# Editing an antibody Fv against a MerR family regulator

The target is a MerR family transcriptional regulator from Hyphomicrobiales.

Target sequence: MPTYAERCFSVEEAASLAGLRRGNLDVIIHRLKDGAECLFAGKRGGRRWFSIKDITVLAVARELERSGMVLLTAVAAAFEHLQQPPDPDAILIVPVGTVSTRSGRIIADRDVARLLVEKSQTLIPIGAIAGRVTEACAEMYKNAA

Starting Fv, numbered sequentially along each chain: VH: EVQLVESGGGLVQPGGSLRLSCAASGFYLILSEMSWVRQAPGKGLEWVSVIDLEDNTQYADSVKGRFTISRHNSKNTLYLQMNSLRAEDTAVYYCARLFNGFDVWGQGTTVTVSS VL: DIVMTQSPSFLSASVGDRVTITCRASQGISSDELAWYQQKPGKAPKLLIYAADQLKSGVPSRFSGSGSGTEFTLTISSLQPEDFATYYCQQFDESSPITFGQGTKLEIK

In silico complex, binder last:
């Protein structure tokens, strides 16, 4: 079982595990240019490798982008909230229509009903997504052995 | 460890120019909204400028047209070019990351504008 | 510009006291865009509270924030010696220049 930050998945595996087409992952890498190697896709022997953390960032960024956030902003928001594995019940709350990474907070899913909302909010179940990604990564890693 | 380190402060005459640098470590500027904040001696905090992930910039009215925020993502370094300096620009200049408020600050670099 | 006005500007208090600092915005702002900072002499500011009521990691639970619209408060439930500092509120609305309150200096009585 790899650690959260250990990079051992290929680009093809990472796309599949994140729920992305390979072409969409290639676009993300292209947009980040020199930064991609530092962020979530370090090169080793001319190939990029991804961790459970990197794949979870991509999965959450996909959900944020689908909710209307610009791609680079979605990746940045996901990255900053996923530096450590989230609690299983964690919900990320982001204001709808934001053009920046300035606002975002984590609450427990049990607290959603008590949420005081002044603006429309996107609710992303980052705990559940991270759990699903970790399980899928564990299965793929075990089968490769 | 997340860290910001400013440099480039010093003594300069009115009308002069100075370039501040801010080196980031432990996080990536390419994914960050970054800002400069200053504090004149004995005074409160004053926001100076911000640059977002798409390189859109905003400036406080007091510095607009004279100061330019920029960054070099591969060097992980933020800059503030200060031109046409005035006595009232004398302050400690902090760089800071904007992520749910200013969650990371540097130690500051001092700029003194004096004849 | 959104003007942030803190009250009081100066406060003298004893260890163990409950302290409340108020920040008023010249127009309504989202709670998501309101933060509180602590600054000690010769040091950079430190983020205490974000999104009006969310404690930054590592900040003691005696600090709390509340409010919405135009009025926000920072409360220290039982003042400790290390809490003597200057406190700032700040708004960072995406469509307006970022602004800070003028500060509240909290001193030992």

All structures and binding effects here are computational inferences, not observations.

## Trial 1: VL S30D + D32F

Q: Is VL S30D + D32F predicted to be deleterious to binding?

A: Yes, deleterious, so the starting design remains the reference. In CDR-L1, Phe32 trades a hydrogen bond to target Gln121 for packing against Ile93, Pro95, Ser103, Arg105 and Gln121. VL Asp30 still lies against target Lys119 but puts a negative charge near Glu118. That repulsion may outweigh the new packing, though the edits are not separated.

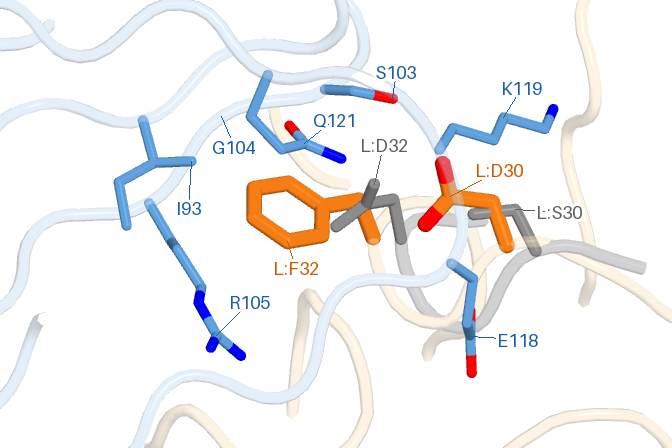
VL S30D and D32F near target Ile93, Arg105, Glu118 and Gln121, with old side chains gray, new ones orange and target residues blue. Here and below, any dashes link polar atoms that lie close in one sampled model; some don't hold up in repeat predictions, and the text doesn't count them.

## Trial 2: VH F99A

Q: Should the VH F99A variant bind worse than the reference?

A: Yes, far worse in the prediction, and no reliable pose emerges. In the reference, this CDR-H3 phenylalanine rests against target Glu80, His81 and Thr101. Alanine's methyl group probably cannot fill that space.

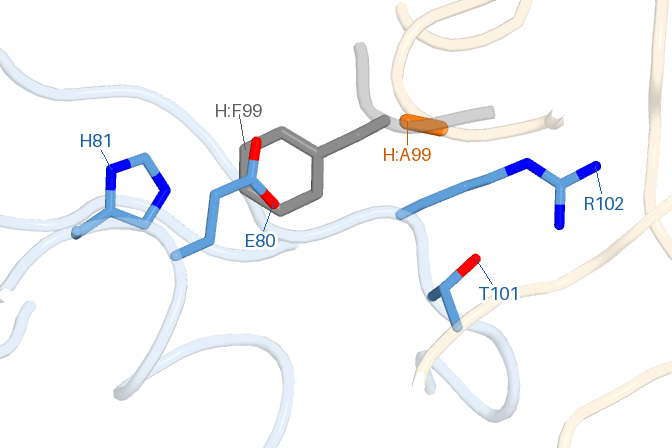
VH F99A beside target Glu80, His81 and Thr101.

## Trial 3: VH R97Y + VL A51D + D93W

Q: How does the VH R97Y + VL A51D + D93W variant compare with the reference?

A: It is predicted to bind far more weakly, with its placement uncertain. Tyrosine cannot reproduce the salt bridge from VH Arg97 to target Glu80. VL Ala51 only grazes target Arg105, while tryptophan adds bulk where the VL Asp93 backbone bonds to target Arg102. Any of these edits could be responsible.

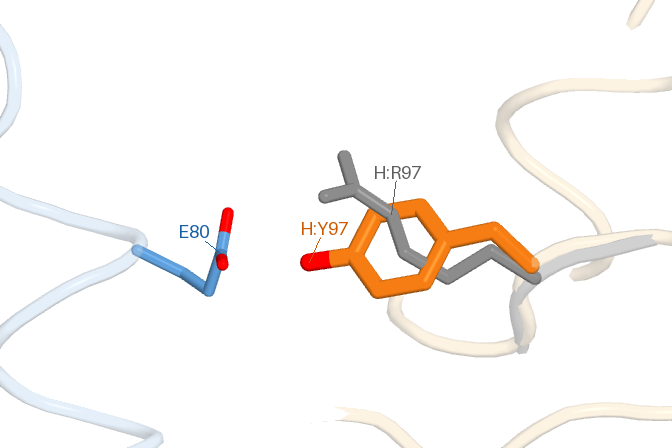
VH R97Y near target Glu80, with the variant laid onto the reference pose.

## Trial 4: VH L98F + VL Q54N

Q: Does VH L98F + VL Q54N enhance predicted binding?

A: No, it reduces it. VH Phe98 packs against target Arg102 as leucine does, but the shorter VL Asn54 hardly reaches Arg105. Backbone hydrogen bonds to target Arg102 and Cys38 also disappear, suggesting a small shift that new packing on Leu72 does not repay.

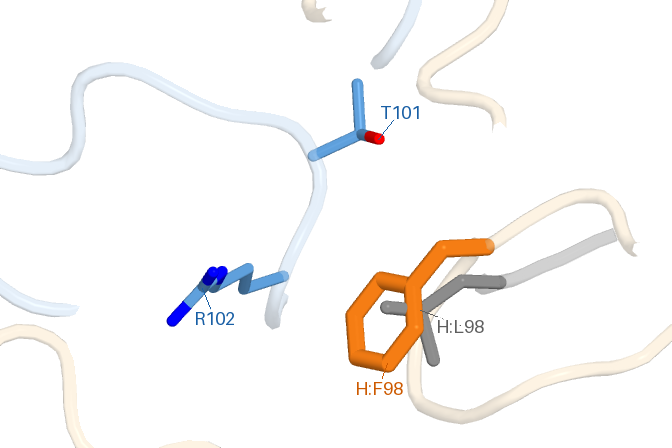
VH L98F beside target Thr101 and Arg102.

## Trial 5: VL F92Y

Q: Is predicted binding impaired by VL F92Y?

A: No, it is about the same, and the reference stands. Either ring in CDR-L3 packs against target Arg102, and the backbone hydrogen bond survives. The added hydroxyl finds no target partner, while the loss of VL Glu94's bond to target Thr98 appears to cost little.

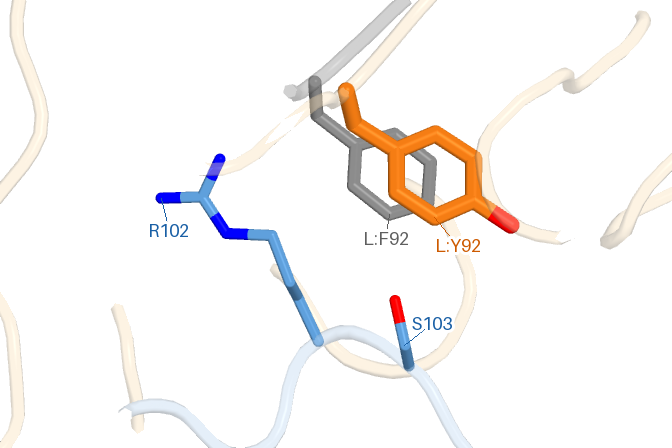
VL F92Y beside target Arg102 and Ser103.

## Trial 6: VH E33R

Q: Is VH E33R expected to be deleterious?

A: Yes, severely. The glutamate in CDR-H1 forms a salt bridge with target Arg102, whereas arginine merely brushes Ser100 and Thr101. VH Leu98, VH Asn100 and VL Asp93 lose their hold on Arg102 too. Reversing the charge probably unsettles the whole cluster around that arginine.

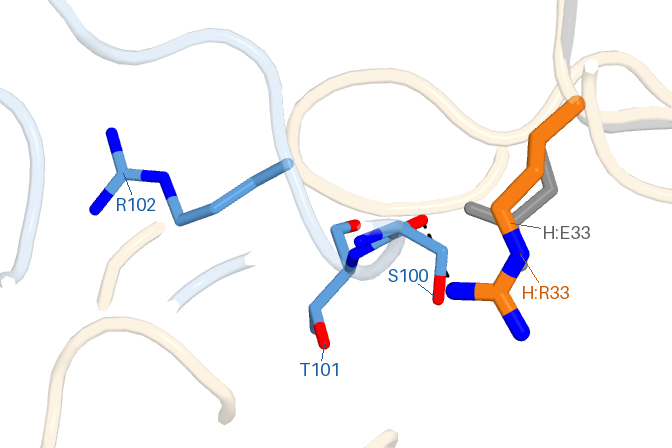
VH E33R beside target Ser100, Thr101 and Arg102.

## Trial 7: VH N100F + VL S31E + A51E

Q: Should the VH N100F + VL S31E + A51E variant bind worse than the reference?

A: Yes, it is predicted to be far worse and has no dependable pose. In the reference, VH Asn100 bonds to the backbone of target Arg102 and Gly104, and VL Ser31 bonds to Glu118. Glutamate at VL 31 could repel Glu118, but the phenylalanine or the new acid at VL 51, near target Arg105, may also contribute.

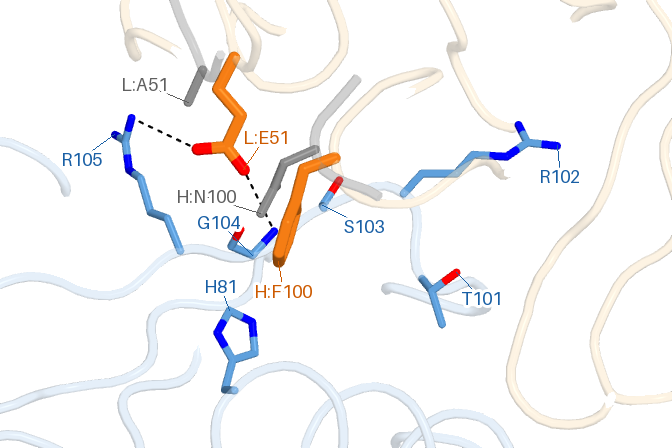
VH N100F and VL A51E near target His81, Arg102, Gly104 and Arg105.

## Trial 8: VH Y28I + E33Y + N100D

Q: How does the VH Y28I + E33Y + N100D variant compare with the reference?

A: Its modelled binding is far weaker, and it cannot be placed with confidence. The edits remove the VH Tyr28 ring from target Cys38 and Phe79, the VH Glu33 charge from Arg102, and the VH Asn100 amide from beside Gly104. Losing the salt bridge is a plausible cause, given trial 6, but is not isolated here.

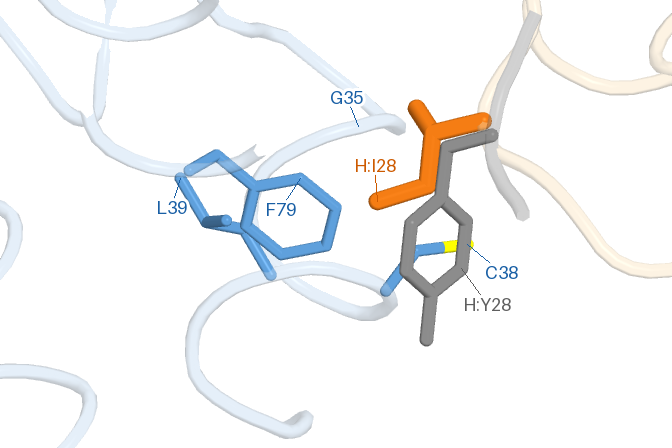
VH Y28I near target Gly35, Cys38, Leu39 and Phe79.

## Trial 9: VH N100L + G101R

Q: Does VH N100L + G101R enhance predicted binding?

A: No, it reduces it. VH Leu100 packs against target Ser103 and Gly104, but loses the hydrogen bond to Gly104, and its backbone partner switches from Arg102 to Thr101. VH Arg101 makes no lasting contact, where glycine just reaches target Arg102. Together the edits seem to shift how CDR-H3 meets this loop.

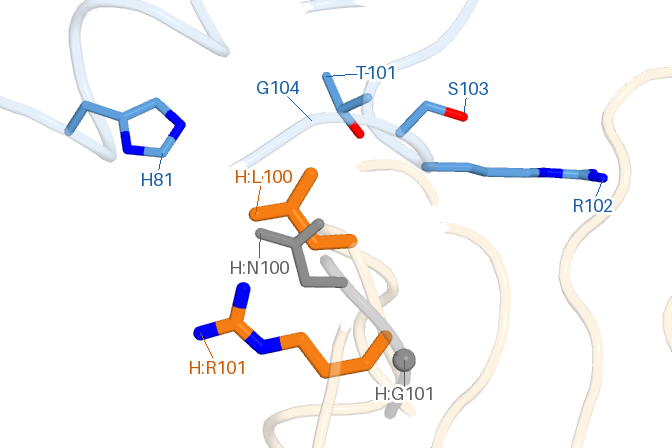
VH N100L and G101R beside target Thr101, Arg102, Ser103 and Gly104.

## Trial 10: VH V50L + VL S31F + A51T

Q: Is predicted binding impaired by VH V50L + VL S31F + A51T?

A: Yes, heavily, and no trustworthy pose results. Phenylalanine lacks the hydroxyl with which VL Ser31 bonds to target Glu118. VH Val50 and VL Ala51 sit at the fringes of target Arg102 and Arg105, respectively. All the replacements are larger, so crowding is possible, but its source is unclear.

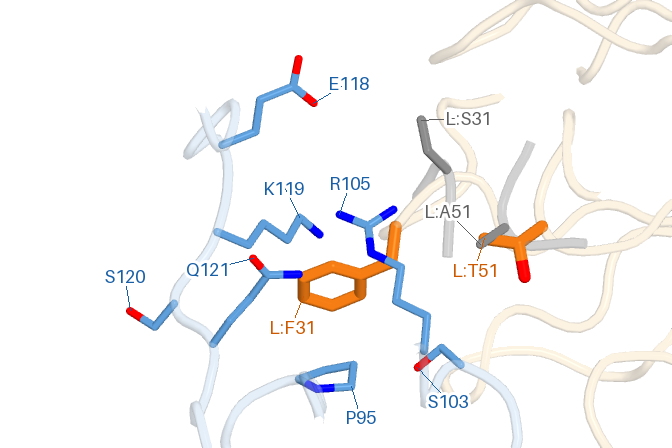
VL S31F and A51T near target Pro95, Arg105, Glu118 and Lys119.

## Trial 11: VH F99L + VL S31G

Q: Is VH F99L + VL S31G predicted to be deleterious?

A: Yes, strongly. VH Leu99 keeps the packing on target Glu80 and Thr101 but misses His81. VL Gly31 keeps the backbone bond to target Glu118 but has no side chain to add to it. Each edit thins an existing contact, and their shares of the loss are unknown.

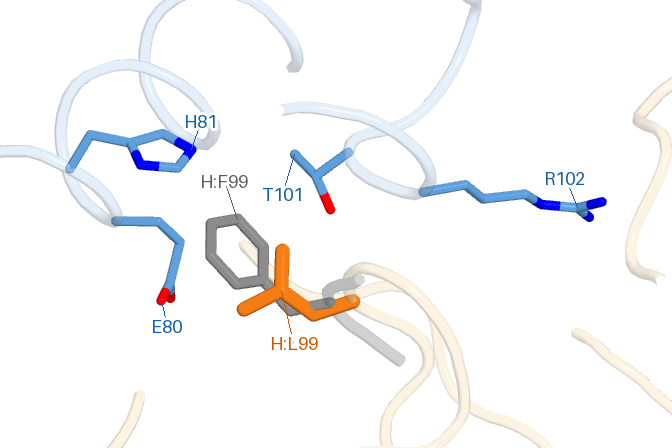
VH F99L beside target Glu80, His81 and Thr101.

## Trial 12: VL D32L + Y50T + D93N

Q: Should the VL D32L + Y50T + D93N variant bind worse than the reference?

A: No, it is predicted to bind better and becomes the reference. VL Leu32 exchanges the hydrogen bond to target Gln121 for packing on Val94, Pro95 and Arg105, a partly nonpolar surface that plausibly suits it. Framework Thr50 gives up a marginal contact with target Arg105, and VL Asn93 retains the backbone bond to Arg102. The gain comes despite losing VH Arg97's salt bridge and VH Tyr28's bond to target Cys38.

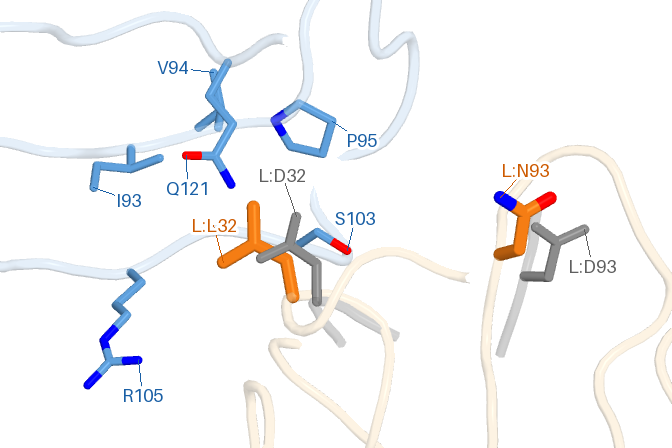
VL D32L and D93N, with target Val94, Pro95, Arg105 and Gln121.

## Trial 13: VL L32D

Q: How does the VL L32D variant compare with the reference?

A: It is predicted to bind far more weakly. The restored aspartate only skims target Pro95, Arg105 and their neighbors, and returning salt bridges to Glu80 and Lys119 do not compensate. This reversal isolates the leucine's value in this background, probably because it covers a surface where a charged group finds no firm partner. VL Leu32 stays.

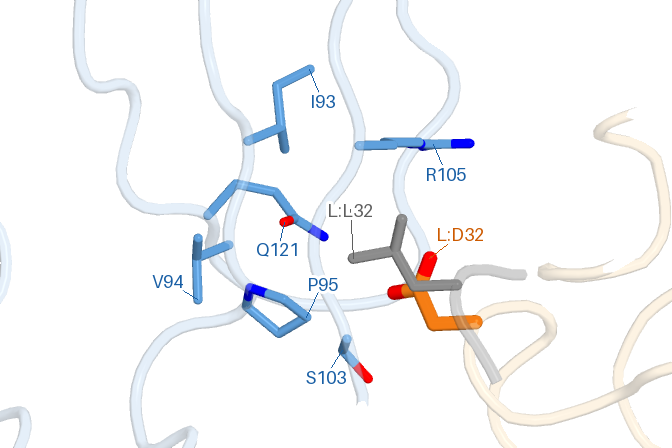
VL L32D beside target Val94, Pro95, Arg105 and Gln121.

## Trial 14: VH N100Y + VL S30F

Q: Does VH N100Y + VL S30F enhance predicted binding?

A: Yes, it enhances it, and both edits join the reference. VH Tyr100 loses asparagine's bond to target Gly104 but keeps the backbone bond to Arg102. It also hydrogen-bonds to target His81 and packs along His81, Arg102, Ser103 and Gly104. VL Phe30 covers target Pro95, Glu118, Lys119 and Gln121, where serine makes only glancing contact. Salt bridges form from VH Glu54 to target Arg31 and from VH Arg97 to Glu80. Both rings appear to fill unused space, so neither takes sole credit.

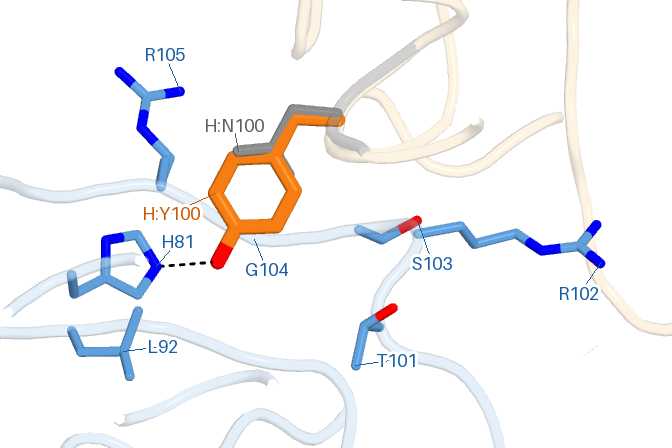
VH N100Y beside target His81, Arg102, Ser103 and Gly104.

## Trial 15: VH L53V

Q: Is predicted binding impaired by VH L53V?

A: Not at all; it is enhanced, and this variant becomes the reference. In CDR-H2, leucine packs on target Leu72, while valine reaches both Leu72 and Ala76. The shorter, branched side chain probably sits more snugly against this helix.

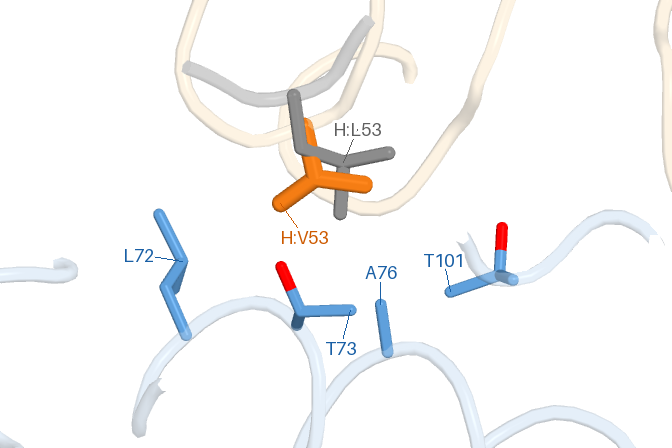
VH L53V beside target Leu72, Thr73 and Ala76.

## Trial 16: VL I98Y

Q: Is VL I98Y expected to be deleterious?

A: Yes, deleterious, and the reference is unchanged. Tyrosine in CDR-L3 packs against target Arg102, which isoleucine scarcely reaches. However, Arg102 loses its salt bridge with VH Glu33 and its bond to the VL Asn93 backbone, pairing with VL Glu33 instead. The ring seems to push the arginine out of a better arrangement.

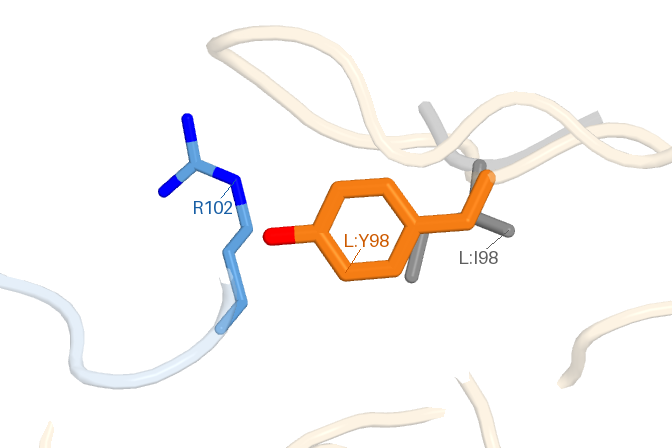
VL I98Y beside target Arg102.

## The resulting design

The best design comes from trial 15 and carries VH L53V + N100Y and VL S30F + D32L + Y50T + D93N. It is predicted to bind far better than the starting Fv, with a confidently modelled interface.

Its sequence: VH: EVQLVESGGGLVQPGGSLRLSCAASGFYLILSEMSWVRQAPGKGLEWVSVIDVEDNTQYADSVKGRFTISRHNSKNTLYLQMNSLRAEDTAVYYCARLFYGFDVWGQGTTVTVSS VL: DIVMTQSPSFLSASVGDRVTITCRASQGIFSLELAWYQQKPGKAPKLLITAADQLKSGVPSRFSGSGSGTEFTLTISSLQPEDFATYYCQQFNESSPITFGQGTKLEIK

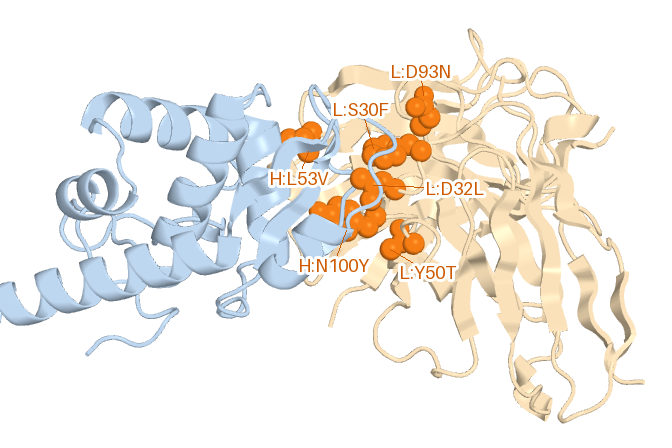
The final complex, with the target pale blue, the binder pale orange and side chains that differ from the start as orange spheres.

## What this target wants from a binder

The predictions favor a binder built around target Arg102 and its loop. VH Glu33 supplies the opposite charge, VH Leu98 and VL Phe92 pack against it, and the backbones of VH 100, VL 92 and VL 93 bond to it. VL Glu94 holds the adjoining Thr98 to Ser100 stretch. Tyrosine serves about as well as phenylalanine at VL 92.

Near target His81, the predictions favor phenylalanine at VH 99 and, in the combination tried, tyrosine at VH 100. Around target Pro95, they favor leucine at VL 32, accompanied by phenylalanine at VL 30 and a small hydrogen-bonding serine at VL 31 for Glu118. The helix bearing target Leu72 and Ala76 prefers valine to leucine at VH 53, while VH Tyr28 and Leu31 cover target Cys38 and Phe79.

The models argue against a positive charge at VH 33, a small side chain at VH 99, aspartate at VL 32 and a bulky ring at VL 98. Acids near target Glu118 are also suspect, though tested only alongside other edits. Added packing appears most useful when it leaves the network around target Arg102 intact.